Designing a minibinder against a Maricaulis STAS/SEC14 domain-containing protein

This site poses a mixed chemical problem: exposed nonpolar side chains lie among acidic, basic and polar groups, mostly on loops and short stretches of helix. A binder must cover the greasy parts while leaving the polar ones a partner or access to water. The target is a STAS/SEC14 domain-containing protein from Maricaulis, possibly one domain of it. No binder here has been made or tested; all structures and binding effects are predictions.

Target sequence: MYTEDGFELRPIGDTMEIYASGEQFHETRPPVIAAFQALTSRVPVTKVLCDVRLAAYILDPTELEMRARTTARALAGYRTALVCLANQHELMERTAGNIRSQGGTVELFSSKGAAREWLSGKDDCRSDAKAVSAV

Starting binder, 67 residues: MKFYFVPQRERDGEVYLDVYADERAEGRPLGVLIYRRADDIARFEARRRLSERAQRQIVAAFREVMP

Here is the predicted structure of the unmutated complex.
């Protein structure tokens, strides 16, 4: 488990749960990515649940693009569920697009329960479009 | 009526979210939803004249969004 102002990383089974809250600035991203990489090197996970519903992103357009690409690089090897509010949908779709362009599997959800159900789907061998469904 | 929540900041263990009745979430909010994660307690502070029922509906809507 890793906890810092506005971030929590919690390995649960084969899933890394990530919670973001409060103001999220460009300069706070590198420590979180480093913490994610350090923790996943010790605790093998194949899935990520990222809940950003309580986060306020304070980013200009350039910082937003860099954040999306850096986040996508870190998540490309995982099955990722992004949990967000309606007003965050456009931002999270941009992040999801970057993840998919790098070979990652990602879906957006409005609730943590739905996200966990999707992540706990038993058939990781599904080769159809279910893993890339649009809402 | 549907409500929209926009996180603004976190202070002293509480997250502050502006609340709107419109998806555009522009201008002056109806009020502020204050959520303390440690206790899972949500409260609403109105910034417009709203009935007690409307204020309870806002808190309930937040809890439907957040598990």
């Amino acid at each position: 488990m890793y906890t810092e102002d506005g971030f929590e990383l919690r390995p649960i089974g084969d899933t890394m749960e990530i919670y973001a809250s409060g103001e999220q600035f460009h300069e706070t991203r590198p420590p979180v990515i480093a913490a994610f990489q350090a923790l996943t090197s010790r605790v093998p996970v194949t899935k990520v649940l990222c809940d950003v519903r309580l986060a306020a992103y304070i980013l200009d357009p350039t910082e937003l693009e860099m954040r999306a690409r850096t986040t996508a690089r870190a998540l490309a090897g995982y099955r990722t569920a992004l949990v967000c509010l309606a007003n965050q949908h456009e931002l999270m779709e941009r992040t999801a697009g970057n993840i998919r362009s790098q070979g990652g599997t990602v879906e957006l959800f409005s609730s943590k329960g739905a996200a966990r159900e999707w992540l706990s789907g038993k058939d990781d061998c599904r080769s159809d479009a279910k893993a890339v469904s649009a809402v | 009526m549907k409500f929209y929540f926009v996180p603004q900041r976190e202070r002293d263990g509480e997250v502050y979210l502006d609340v709107y009745a419109d998806e555009r979430a522009e201008g002056r909010p109806l009020g502020v939803l204050i959520y303390r994660r440690a206790d899972d307690i949500a409260r609403f502070e109105a910034r417009r004249r709203l009935s007690e029922r409307a204020q309870r509906q806002i808190v309930a809507a937040f809890r439907e969004v957040m598990p």

Each variant is compared with the parent sequence, the best design so far. Residues belong to the binder unless labelled as the target's.

Q: In strand 1, Q8 grazes target E23 and A56, while E10 hydrogen-bonds to target S21 and, through backbone, target E23. What is the net effect of Q8->E/E10->Q?

A: A predicted loss in binding. Q10 keeps both hydrogen bonds, while R37 gains a salt bridge to target E8 and leaves target L54. These contacts do not clearly explain the loss.

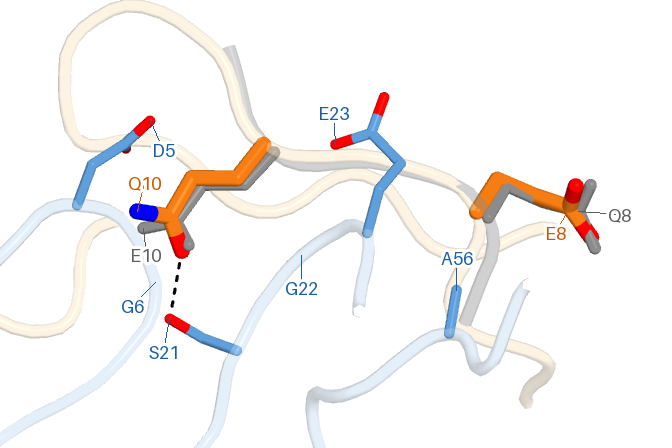
Q8->E/E10->Q near target S21, E23 and A56, with old side chains gray, new ones orange and target residues blue. Dashes in these pictures mark polar contacts in a single prediction; the discussion ignores those that don't recur across predictions.

Q: Neither R11 in strand 1 nor E26 in a loop steadily touches the target. Is R11->E/E26->R affinity-enhancing, affinity-reducing or neutral?

A: Affinity-reducing, by prediction. Neither replacement makes steady contact, so any explanation is indirect; perhaps E11 is unwelcome on a strand facing acidic target residues.

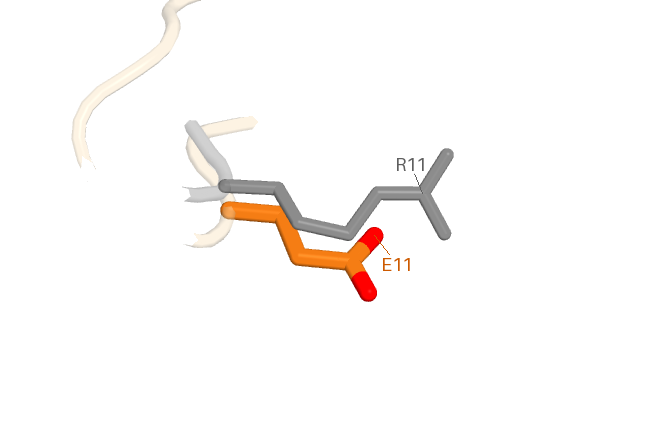
R11->E, with no target residue close enough to draw.

Q: E10 bonds to target S21 and E23, and V15 in strand 2 rests against target L54. Does E10->F/V15->I bind more tightly than the parent sequence?

A: No, far less tightly in the model. F10 lies against target D5, G6 and S21 without the old hydrogen bonds, and I15 touches target S21 and L54. F5 loses its backbone hydrogen bond to target N87, suggesting that the added bulk displaces strand 1.

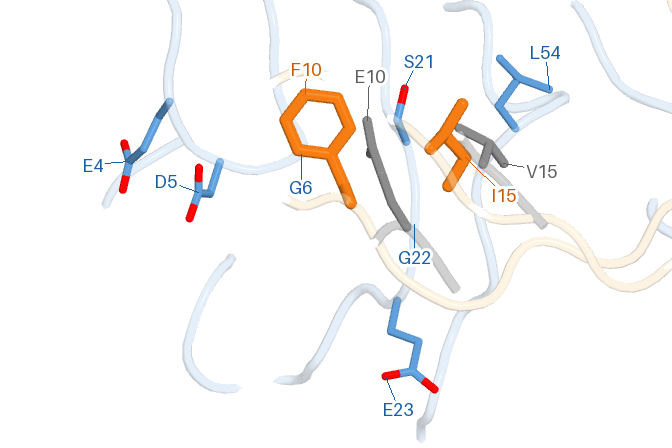
E10->F/V15->I near target D5, G6, S21 and L54.

Q: The terminal P67 only brushes target R53 and K112, while E10 has its two hydrogen bonds. If only improvements are worth making, does E10->F/P67->G qualify?

A: It doesn't; predicted binding falls sharply. G67 skims target R53, F10 meets target T3, G6 and S21, and the F5 bond goes again. The substitution shared with the previous variant suggests that an aromatic ring suits this polar pocket poorly.

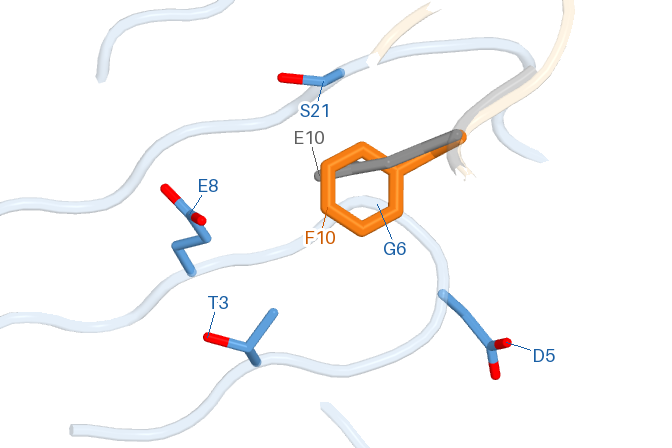
E10->F near target T3, G6 and S21, with the old binder laid onto the new pose.

Q: The binder's loop residues E23 and A25 have no steady target contact. What does E23->P/A25->F do to binding overall?

A: It gives a predicted gain, and this variant becomes the parent sequence. F25 packs against target A86 and N87, plausibly extending the buried surface, although P7 leaves target L85. P23 makes no steady contact but might stiffen the loop, so the credit cannot be divided.

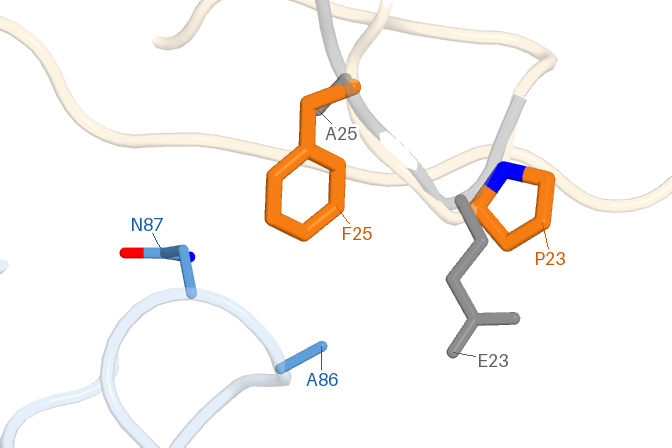
E23->P/A25->F near target A86 and N87.

Q: E10 still bonds to target S21 and E23, whereas R48, in a loop, has no steady partner. How would you classify E10->K/R48->Q?

A: Neutral in the prediction, so the parent sequence stays. K10 retains both hydrogen bonds and lies along target S21 and G22, while Q48 stays clear. R37 leaves target L54, possibly offsetting the added packing.

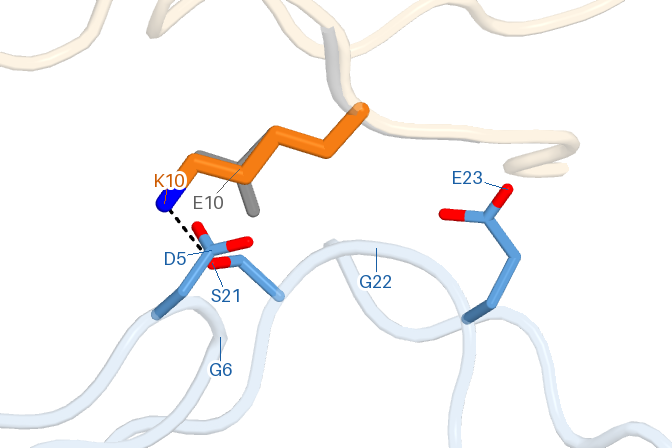
E10->K near target S21, G22 and E23.

Q: L17 in strand 2 and R37 in a loop both lean on target L54, and R37 also hydrogen-bonds to target S21. Does L17->I/R37->F tighten binding?

A: No, it is predicted to loosen it greatly. I17 hardly reaches target L54, and F37 touches target S21 and L54 but cannot donate arginine's hydrogen bond. F5 and E10 lose their backbone hydrogen bonds, suggesting that the reshaped cluster seats strand 1 badly.

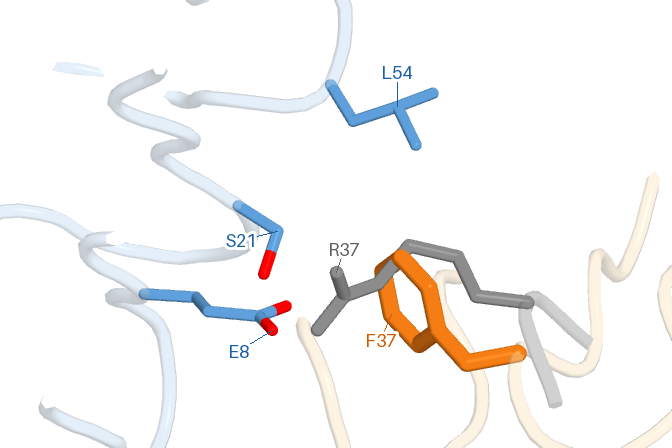
R37->F near target E8, S21 and L54.

Q: F5 in strand 1 makes a backbone hydrogen bond to target N87, and F62 in the helix touches target L54. Does F5->Y/F62->P qualify as an improvement?

A: It doesn't; expected binding drops steeply, and the complex cannot be modelled reliably. Proline lacks the amide hydrogen a helix needs, making P62 the likelier culprit, though Y5 is not tested alone.

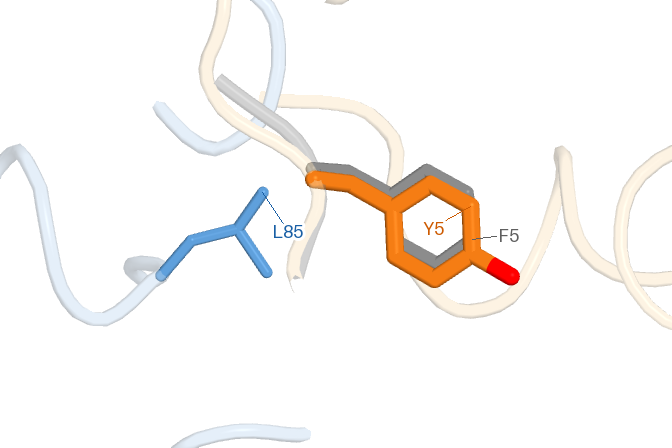
F5->Y near target L85, with the variant laid onto the earlier design's pose.

Q: E10 bonds to target S21 and E23, and P67 lightly touches target R53 and K112. What is the net effect of E10->K/P67->K?

A: A computed gain in binding, and both substitutions enter the parent sequence. K10 keeps the hydrogen bonds, packs along target S21 and G22, and forms a salt bridge with target D5. K67 only grazes target R53, K112 and G113, while R37 moves from target L54 to target Y19. The salt bridge is an attractive explanation, but K10 paired with Q48 gave neither bridge nor gain, so K67 may matter too.

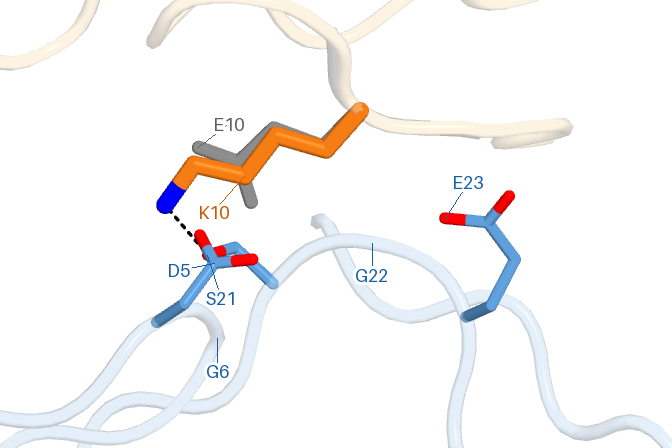
E10->K near target D5, S21, G22 and E23.

Q: R11 now forms a salt bridge with target E23, and F25 covers target A86 and N87. Is R11->N/F25->L enhancing, reducing or neutral?

A: It is predicted to be neutral and is not kept. N11 loses the bridge and L25 scarcely meets target N87. P7 regains target L85 and K10 hydrogen-bonds to the backbone of target D5, which may compensate.

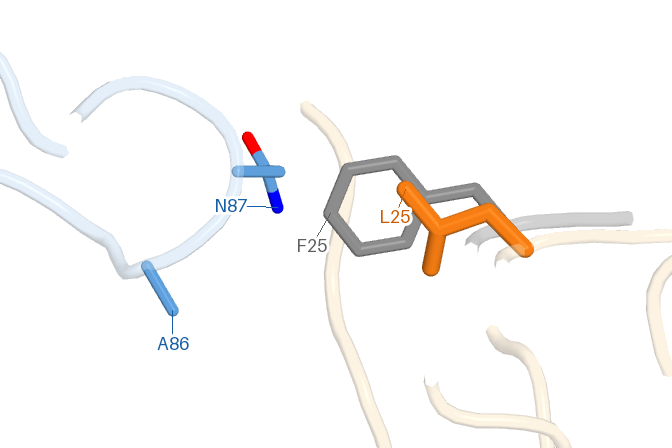
F25->L near target A86 and N87.

Q: P7 in strand 1 nestles against target L54, A55 and A56. R37 pairs with target E8 and touches target Y19, close to the like charges of target R10 and K112. Does P7->A/R37->M bind more tightly?

A: No, about as tightly in the model, so the parent sequence stands. A7 still covers target L54 and A55, M37 packs against target S21 and L54, and the F5 bond disappears. Removing arginine probably sheds repulsion along with attraction.

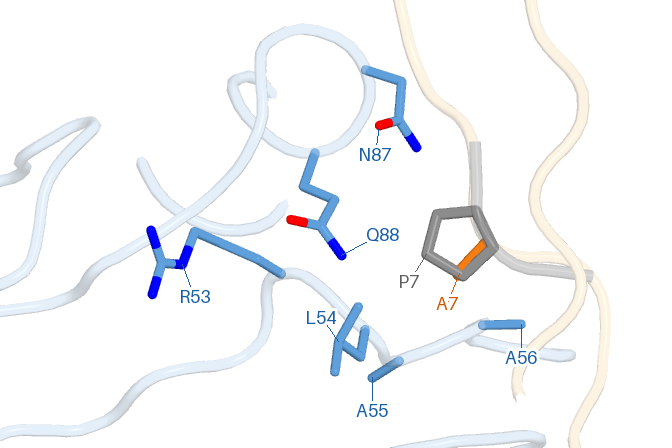
P7->A near target L54, A55 and A56.

Q: P7 sits against target L54, A55 and A56, while K10 engages target D5, S21, G22 and E23. Would P7->M/K10->N earn a place in a budget reserved for improvements?

A: It wouldn't; predicted binding is far weaker, with no trustworthy arrangement of the complex. Methionine may crowd a snug spot, and asparagine cannot form the salt bridge, but their effects are not separated.

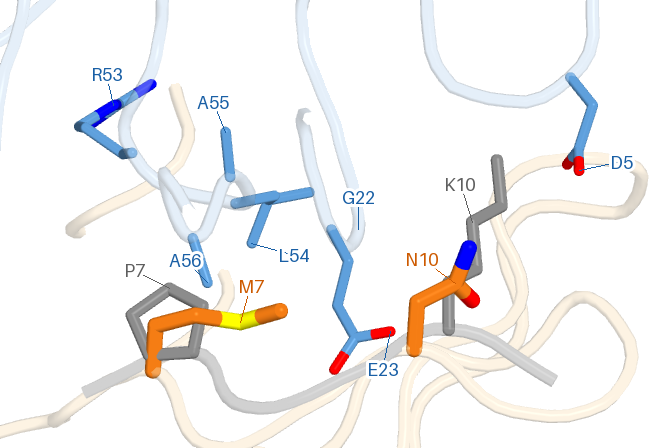
P7->M/K10->N near target D5, E23, L54, A55 and A56.

Q: R37 meets target E8 and Y19, and M66 in the helix packs against target R53 and L54. How does R37->K/M66->N change binding overall?

A: No net effect is predicted, and the parent sequence is retained. K37 and N66 only brush those same partners, and L17 leaves target L54. The contacts do not explain why this costs so little.

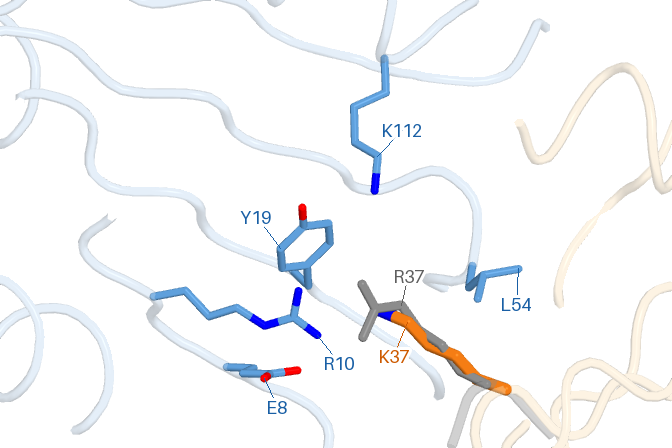
R37->K near target E8, R10, Y19 and K112.

Q: V6 in strand 1 touches target N87, and V15 touches target L54. How would you classify V6->A/V15->M?

A: Strongly affinity-reducing, as modelled. A6 still meets target N87, while M15 spreads across target S21, G22 and L54. K10 loses its salt bridge and F5 its hydrogen bond. Methionine may intrude on lysine's space, and alanine may weaken the strand.

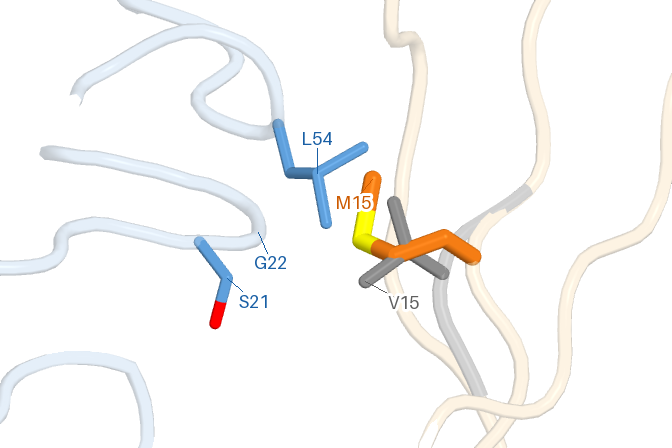
V15->M near target S21, G22 and L54.

Q: V6 rests on target N87, and M66 on target R53 and L54. Does V6->Q/M66->D bind more tightly than the parent sequence?

A: No, much less tightly by prediction. Q6 hardly contacts target N87, and D66 trades packing for a backbone hydrogen bond to target R53. K10 loses its bond to target E23, and R37 its bridge to target E8. Since N66 was tolerated, the likelier causes are a charge beside target L54 or the loss of V6.

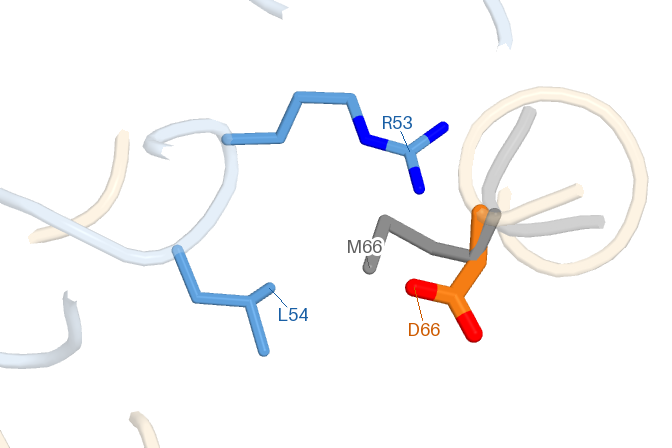
M66->D near target R53 and L54.

Q: P7 covers target L54, A55 and A56, and K10 bridges to target D5. Does P7->N/K10->E qualify as an improvement?

A: It doesn't; computed binding falls sharply, and no dependable pose emerges. Glutamate at position 10 was compatible with earlier poses, which casts suspicion on polar N7 against a nonpolar patch, though charge reversal may contribute.

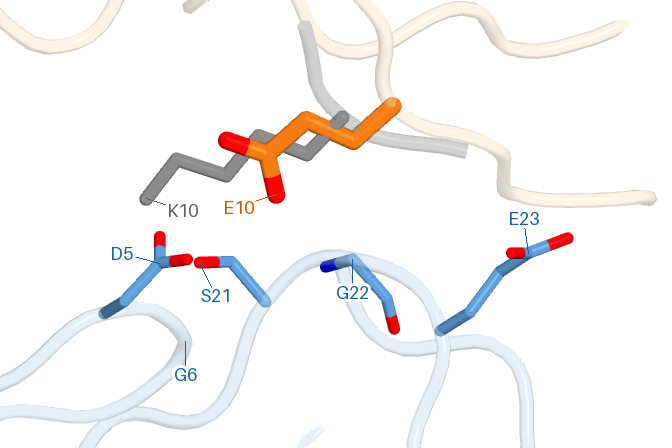
K10->E near target D5, S21 and E23.

The best design carries E10->K/E23->P/A25->F/P67->K. It has a confidently modelled interface and is predicted to bind better than the starting binder.

Final sequence: MKFYFVPQRKRDGEVYLDVYADPRFEGRPLGVLIYRRADDIARFEARRRLSERAQRQIVAAFREVMK

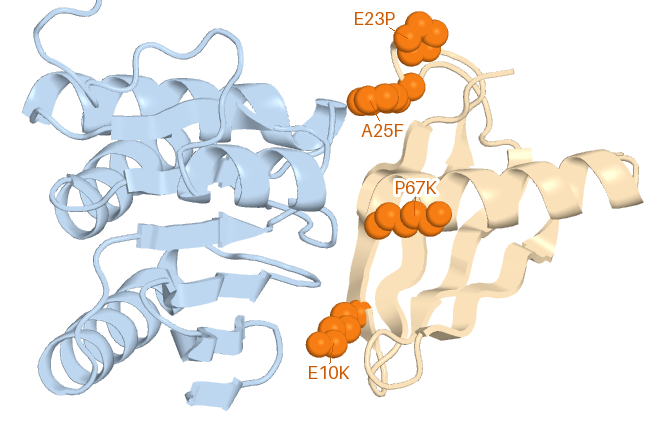
The final complex, target pale blue and binder pale orange, with side chains that differ from the start as orange spheres.

The predictions favor a nonpolar cradle around target L54, built from P7, V15, L17, Y35, F62 and M66, with V65 making a backbone hydrogen bond to target R53. Position 7 appears to need a compact nonpolar residue, proline or alanine. They also favor keeping valine at 6 and 15 and leucine at 17, since every variant replacing one fares far worse.

At the acidic loops, the predictions favor a flexible polar side chain at position 10, preferably lysine alongside K67, reaching target D5 and S21. Beside target A86 and N87, they favor F25 introduced with P23, although a variant with leucine there holds level. Position 37 tolerates arginine, lysine or methionine.

The choices to avoid are an aromatic ring at 10 or 37, methionine or asparagine at 7, an acid at 11 or 66, and proline at 62 in the helix. Each warning is an inference from paired substitutions.